Student: The site on rat von Ebner gland protein 2 mixes greasy side chains with charged and polar ones. How can a binder cover the former without stranding the latter away from water?

The target is: QAFPTTEENQDVSGTWYLKAAAWDKEIPDKKFGSVSVTPMKIKTLEGGNLQVKFTVLISGRCQEMSTVLEKTDEPGKYTAYSGKQVVYSIPSAVEDHYIFYYEGKIHRHHFQIAKLVGRNPEINQEALEDFQNAVRAGGLNPDNIFIPKQSETCPLGSN

The starting minibinder, 87 residues long, is: MKEKQAKILVELILEILKEVLSEEFYEEIKKILEEAVEKGYSTEEILETLFEQLDKIKEKGNPKQYEKAMFKITFYPFVASPFMSNQ

Predicted structure:
């Protein structure tokens, strides 16, 4: 397995800020580091499925989107995209941080994406170093880590 | 509800692609994706259609536009992460 699995129960509910992402492809242009992102909100539903909500700015208007990650029998492992995507929620060695590892297929493209998320909008350097180590250990290229700019334009509500 | 999510997804995709594609390729993909929404495509079907069209850009000899589009769509948090599973 590229990333460690967990056998512990987890509570990933609440607001998360995307801190860094890595994928199994080359990053074509450093200018993508200026792309803004919004935080996401995760709610654990009865039964253990996860509702993920996020807000995007489209043509000056904030639009809310949501999706459901379906719980499996393995703690921290979910499925999505009609079963074509597997998502792992992996606690980071640094408190208040998680790694979400996505593996799946769209059309004929296979992809692996790791994302470091944190409870606070500020970057935690120790968490970033832990993420880089996990990316390397998982077989992704740590030199292909993208750090987005946080958006304040469309905050999710306190819920 | 799937129809609302598909429309929002296409609007976001088009806003992203406008930054990275030539006008010719952008307008071609825009027409295809907007027609897909009108035909009731799900978000999964929208993404399948999008990636098929991006492959055609690569085949037409514009790999730089393809790479930028693929990266931004895949890594942009909305489209790539919870986005790849937007059901």
């Amino acid at each position: 397995q590229a990333f460690p699995t967990t056998e512990e129960n987890q509570d990933v509910s609440g607001t998360w800020y995307l801190k860094a992402a890595a994928w199994d492809k080359e990053i074509p242009d450093k200018k993508f580091g200026s792309v803004s992102v919004t935080p996401m909100k995760i709610k654990t539903l009865e039964g253990g499925n996860l509702q993920v909500k996020f807000t995007v700015l489209i043509s000056g208007r904030c639009q809310e989107m949501s999706t459901v990650l379906e719980k499996t029998d393995e703690p921290g492992k979910y499925t999505a995209y009609s079963g074509k995507q597997v998502v792992y929620s992996i606690p980071s060695a640094v408190e208040d941080h998680y790694i979400f590892y996505y593996e799946g297929k769209i059309h004929r493209h296979h992809f692996q994406i790791a994302k470091l998320v944190g409870r606070n909008p500020e970057i935690n350097q120790e968490a970033l170093e832990d993420f880089q180590n996990a990316v390397r250990a998982g077989g992704l290229n740590p030199d292909n880590i993208f750090i987005p700019k946080q958006s304040e334009t469309c905050p999710l509500g306190s819920n | 509800m799937k129809e609302k999510q598909a429309k929002i997804l296409v609007e976001l995709i088009l806003e992203i692609l406008k930054e990275v594609l030539s006008e010719e390729f952008y307008e071609e993909i825009k027409k295809i994706l907007e027609e897909a929404v009108e035909k009731g495509y799900s978000t999964e079907e929208i993404l399948e259609t999008l990636f098929e069209q991006l492959d055609k850009i690569k085949e037409k000899g514009n790999p730089k536009q393809y790479e930028k589009a693929m990266f931004k769509i895949t890594f942009y948090p909305f489209v790539a992460s919870p986005f790849m599973s937007n059901q």

Tutor: Structures and outcomes here are computed, not measured, with each swap's effect inferred from the predicted interface. Swaps are always in the binder, and the residues they touch are the target's.

Student: Round one is Pro77Asp/Ser81Leu/Ser85Leu. Pro77 touches target Val37, Ser81 meets Tyr102 and hydrogen-bonds to Lys115, and Ser85 makes little contact. Is this predicted to bind worse than the start?

Tutor: No, they're comparable, so the start remains the running best. In a shifted pose, Asp77 forms a salt bridge with Lys115, Leu81 reaches Leu69, and Leu85 meets Met65. Hydrogen bonds lost elsewhere may offset these gains.

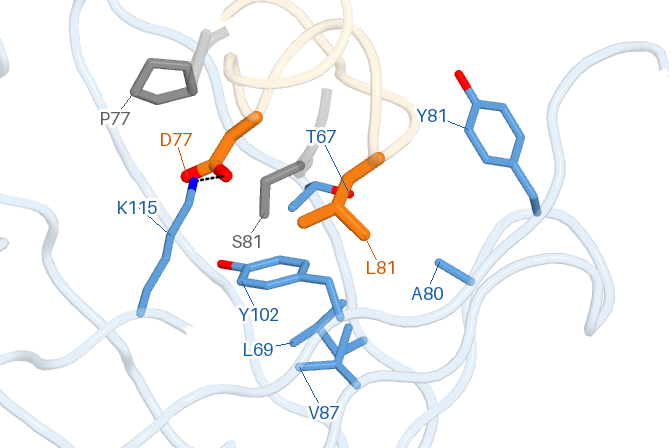
Ser81Leu/Pro77Asp, old side chains gray and new orange, with target Leu69, Tyr102 and Lys115 in blue. These views use one predicted model apiece and draw its polar contacts as dashes; some don't hold up in repeat predictions, and the text doesn't count them.

Student: In Tyr76Arg/Phe78Leu/Ala80Leu, Tyr76 starts against target Val35 and Phe78 against Phe54 and Met65, while Ala80 grazes Ile113. Should I expect binding to change?

Tutor: Yes, for the better, and these swaps carry forward. The binder repositions: Arg76 hydrogen-bonds to Leu57's backbone, Leu78 meets Ile106 and Phe111, and Leu80 covers Val35, Val37 and Phe146. The leucines plausibly bury more nonpolar surface.

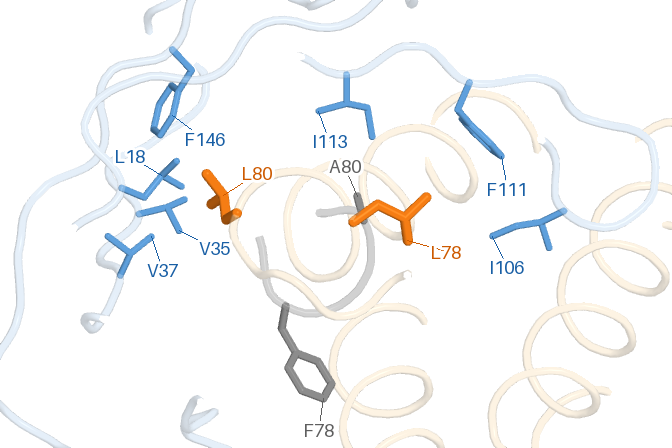
Phe78Leu/Ala80Leu with target Val35, Val37, Ile106, Phe111 and Phe146.

Student: Next is Ile8Phe/Glu44Val/Met84Tyr. Ile8 touches target Gln63 and Met65, Glu44 hydrogen-bonds to Tyr81 and Ser82, and Met84 touches Gln85. Does this enhance predicted binding?

Tutor: No, it reduces it. Phe8 keeps the same partners and Tyr84 moves to Tyr102. Val44 still touches Tyr81, but may be too small to repay the lost hydrogen bonds through packing.

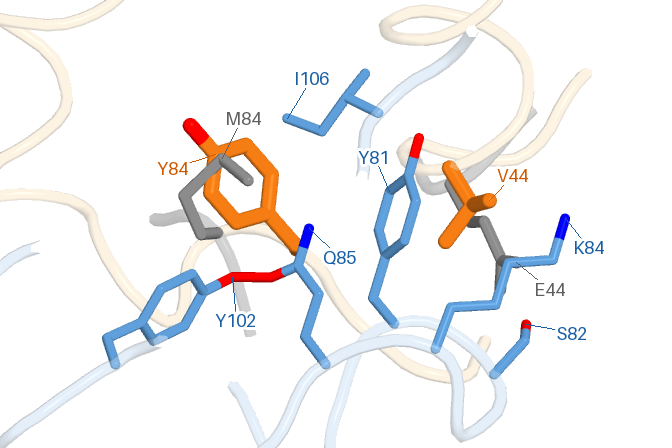
Met84Tyr/Glu44Val with target Tyr81, Ser82, Gln85 and Tyr102.

Student: Binder Gln5, Glu15 and Glu48 hydrogen-bond to the target backbone at Ser66, Ser59 and His107, respectively. Is Gln5His/Glu15Phe/Glu48Val predicted to be a stronger binder?

Tutor: No, a weaker one. The pose moves, Phe15 rests on Ile58, and His5 and Val48 hardly reach the target. Losing those backbone bonds probably contributes.

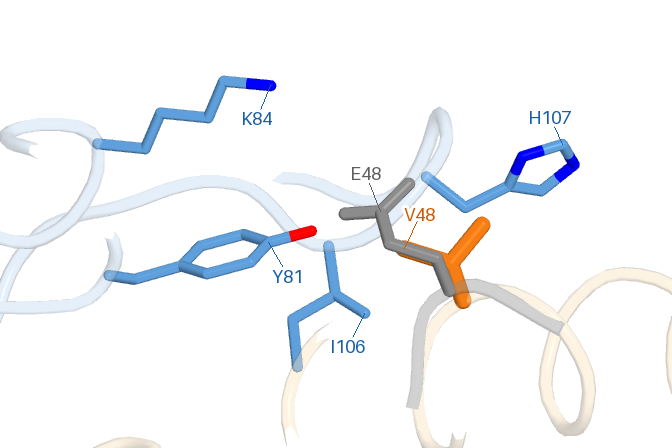
Glu48Val with target Tyr81, Ile106 and His107.

Student: Consider Glu19Lys/Glu44Phe/Ser85Gly. Glu19 has no lasting contact, Glu44 bonds to target Tyr81 and Ser82, and Ser85's backbone bonds to Thr67. Is modelled binding worse than for the running best?

Tutor: No, it's better, making this the running best. Phe44 lies against Tyr81 and Lys84, Gly85's backbone bonds to Tyr81, and binder Asn86 pairs backbones with Val68. A broad ring may suit that surface, while glycine may let the tail settle.

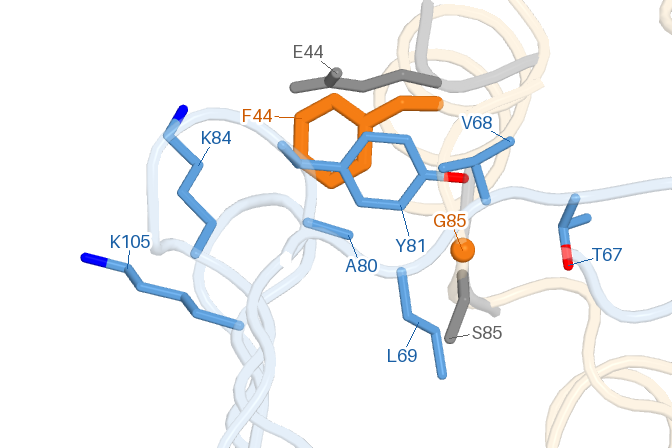
Glu44Phe/Ser85Gly with target Val68, Tyr81 and Lys84.

Student: With Thr43Ser/Pro82Leu/Gly85Ile, Thr43 initially skims target Tyr81, Pro82 sits on Val52 and Phe54, and Gly85 bonds to Tyr81. Should I expect binding to stay intact?

Tutor: Expect a change for the worse. In an altered pose, Leu82 moves to Ile106, Ile85 finds no stable partner, and binder Ser81 and Phe83 leave Phe54. Proline's rigidity may have held this loop in place.

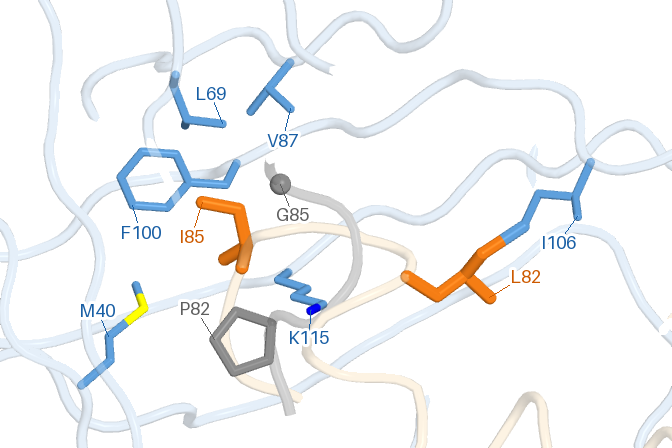
Pro82Leu/Gly85Ile with target Leu69, Ile106 and Lys115.

Student: Binder Glu52 touches target His107, Phe71 touches Trp23, Ile27, Pro28 and Phe32, and Lys72 lacks a regular partner. Does Glu52Lys/Phe71Arg/Lys72Leu enhance binding?

Tutor: Yes, it enhances predicted binding, and these swaps are kept. Lys52 stays on His107, Arg71 lies along Glu26 and Pro28, and Leu72 covers Pro28 and Phe32. Leucine may take over the greasy patch while arginine suits the nearby acid, though neither is tested alone.

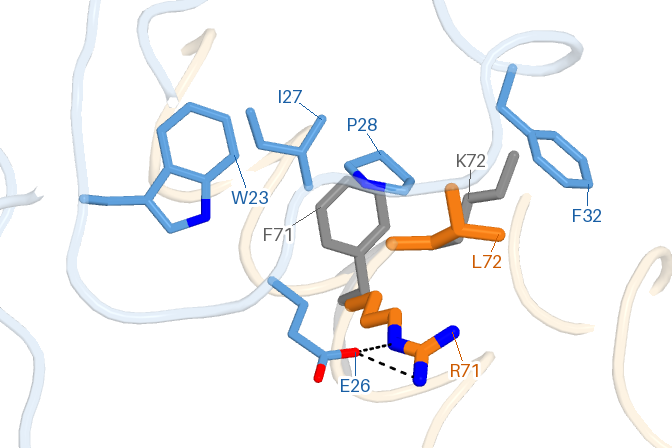
Phe71Arg/Lys72Leu with target Glu26, Pro28 and Phe32.

Student: Now Phe83Pro/Met84Phe/Asn86Ser. Phe83 covers target Phe54, Val56 and Met65, Met84 touches Gln85, and Asn86 bonds to Val68, Glu70 and Tyr81. Is this a stronger binder?

Tutor: No, it's predicted to be weaker. Pro83 moves to Gln85 and Tyr102, and Ser86 bonds only to Val68. Phe84 takes over Phe54 and Met65 but misses Val56, so it may be an incomplete substitute.

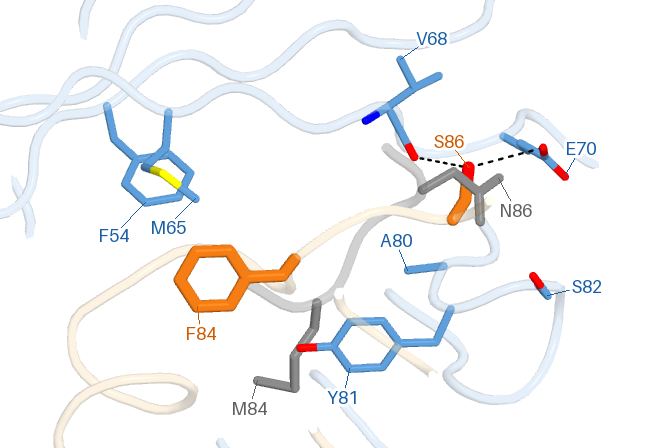
Asn86Ser/Met84Phe with target Phe54, Met65, Val68 and Glu70.

Student: In Lys19Glu/Arg76Val/Leu80Arg, Lys19 starts without a partner, Arg76 now just brushes target Val35, and Leu80 covers Val35, Val37 and Phe146. Is binding worse than for the running best?

Tutor: Yes, far worse in the prediction. Glu19 and Val76 remain largely uninvolved, while Arg80 scarcely engages the target. The likeliest cause is offering a charge to a hydrophobic patch.

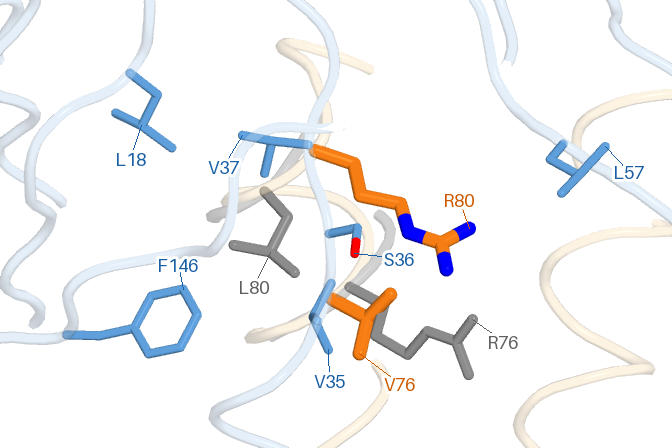
Leu80Arg/Arg76Val with target Val35, Val37 and Phe146.

Student: Binder Gln5 bonds to target Ser66, Glu11 forms a salt bridge with Arg61, and Leu72 covers Pro28 and Phe32. Should I expect Gln5Ala/Glu11Met/Leu72Met to change binding?

Tutor: Expect it to stay intact, so the running best stands. Ala5 retains contact with Met65, Met11 with Ile58, and Met72 with both of leucine's partners. The lost polar links seem dispensable when packing survives.

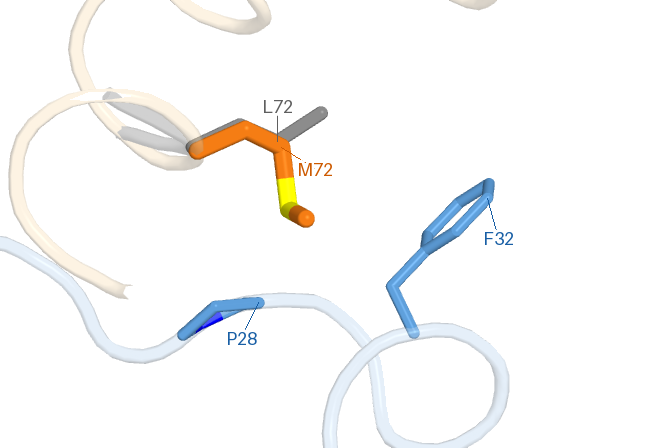
Leu72Met with target Pro28 and Phe32.

Student: The next round is Arg71Phe/Phe83Pro/Met84Phe. Arg71 touches target Glu26 and Pro28, Phe83 the Phe54 patch, and Met84 Gln85. Is this a stronger binder?

Tutor: No, it's modelled as weaker. Phe71 regains Trp23 and Phe32, but binder Leu72 and Phe75 lose Pro28. Pro83 again moves to Tyr102 as Phe84 takes its place. That shared pair is the suspect in both rounds, though it never appears alone.

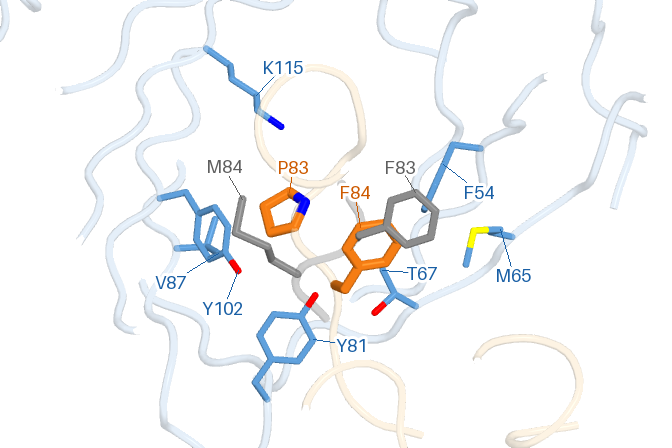
Met84Phe/Phe83Pro with target Phe54, Met65 and Tyr102.

Student: Binder Ile8 rests on target Gln63 and Met65, Tyr66 grazes His109, and Leu72 covers Pro28 and Phe32. Does Ile8Gln/Tyr66Gln/Leu72Ile enhance binding?

Tutor: No, it greatly reduces predicted binding. The binder shifts, and although Gln8 hydrogen-bonds to Gln63 and Glu64's backbone, Gln66 and Ile72 have no lasting contacts. Isoleucine branches near the backbone and may fit worse than leucine or methionine, but the blame could be shared.

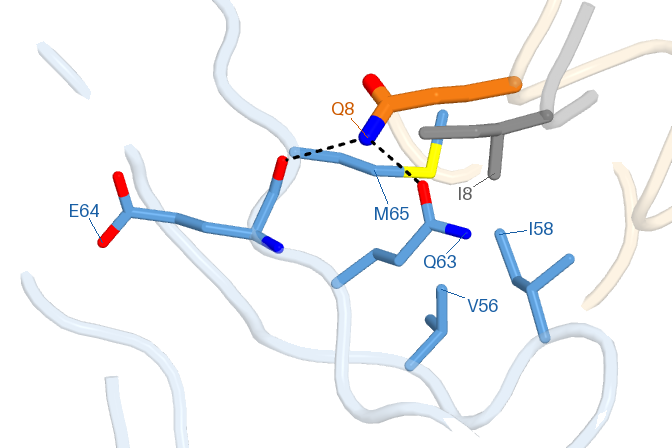
Ile8Gln with target Gln63, Glu64 and Met65.

Student: Take Phe44Glu/Gly85Met/Asn86Val. Phe44 now touches target Tyr81, Lys84, Gln85 and Ile106, Gly85 bonds to Tyr81, and Asn86 to Val68, Glu70 and Tyr81. Is predicted binding worse?

Tutor: Yes, worse. Glu44 keeps Tyr81 and forms a salt bridge with Lys84, Met85 meets Tyr102, and Val86 moves to Thr67. The charge pair apparently cannot replace the ring's broader packing, though the tail changes too.

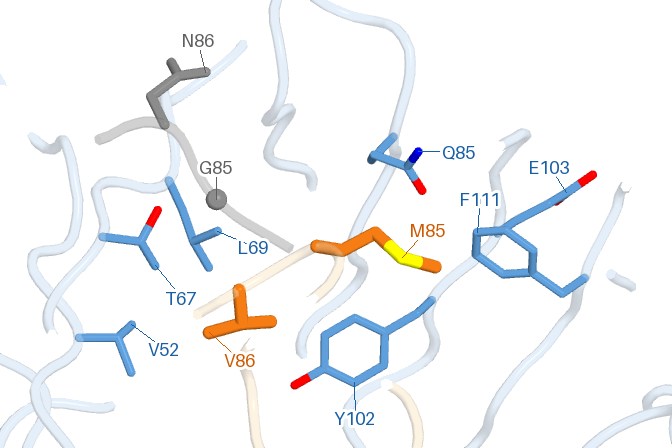
Gly85Met/Asn86Val with target Thr67 and Tyr102.

Student: Arg71Lys/Gly85Met/Asn86Tyr replaces the same hydrogen-bonding tail residues, plus the arginine beside target Glu26 and Pro28. Should I expect binding to change?

Tutor: No, expect about the same, and the running best stays. Lys71 forms a salt bridge with Glu26, Met85 touches Leu69 and Tyr102, and Tyr86 touches Thr67. These may compensate for the tail's lost bonds, and this tolerance points toward Phe44Glu as the previous round's problem.

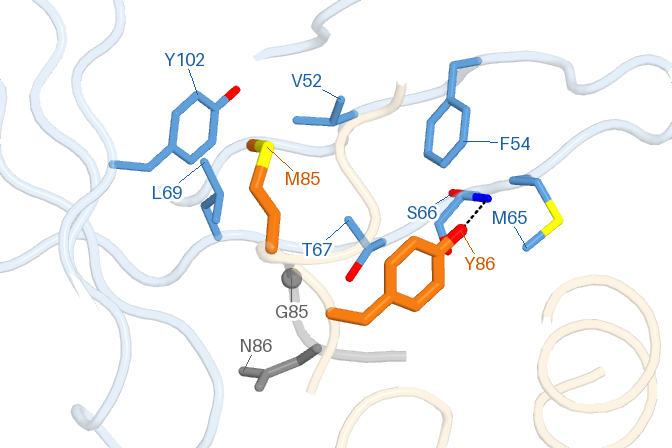
Asn86Tyr/Gly85Met with target Thr67, Leu69 and Tyr102.

Student: Binder Leu47 and Glu48 touch target Ile106, Glu48 also bonds to His107, and Phe83 covers Phe54, Val56 and Met65. Is Leu47Ser/Glu48Asp/Phe83Leu a stronger binder?

Tutor: No, it's predicted to be much weaker. Ser47 still touches Ile106, Asp48 keeps only His107, and Leu83 hardly reaches Phe54. Shrinking all three side chains probably loosens packing on both patches.

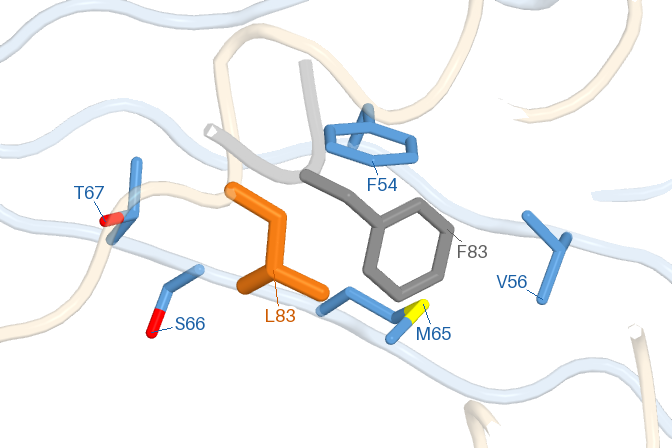
Phe83Leu with target Phe54, Val56 and Met65.

Student: Which design is best overall?

Tutor: The one combining Tyr76Arg/Phe78Leu/Ala80Leu, Glu19Lys/Glu44Phe/Ser85Gly and Glu52Lys/Phe71Arg/Lys72Leu. It is predicted to bind far better than the start, with a confidently modelled interface.

Its sequence is: MKEKQAKILVELILEILKKVLSEEFYEEIKKILEEAVEKGYSTFEILETLFKQLDKIKEKGNPKQYEKAMRLITFRPLVLSPFMGNQ

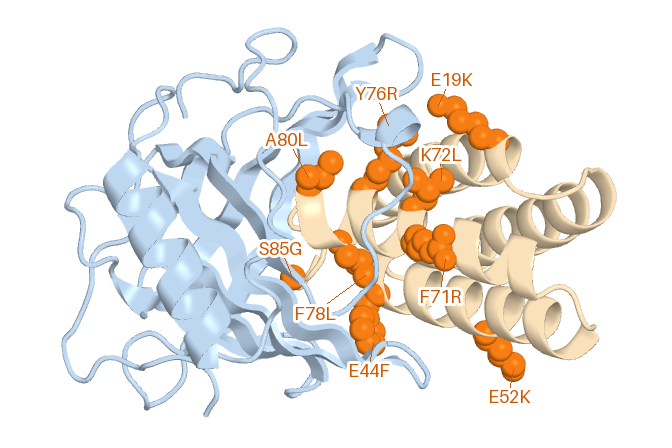
The final complex, target pale blue and binder pale orange, with side chains that differ from the start as orange spheres.

Student: What does this target want from a binder?

Tutor: Because swaps come in groups, individual roles remain inferences. The predictions favor well-fitted hydrophobic side chains: binder Leu78 on target Ile106 and Phe111, Leu80 on Val35, Val37 and Phe146, Pro82 and Phe83 around Phe54, Phe44 against Tyr81, and leucine or methionine at 72 over Pro28 and Phe32. Among polar residues, they favor binder Glu48 reaching His107's backbone and a positive side chain at 71 near Glu26. Binder positions 5, 11, 85 and 86 allow some variation. The predictions disfavor designs that put charge at 80, shrink 47 and 48, pair glutamine at 8 with isoleucine at 72, or replace Pro82 or Phe83.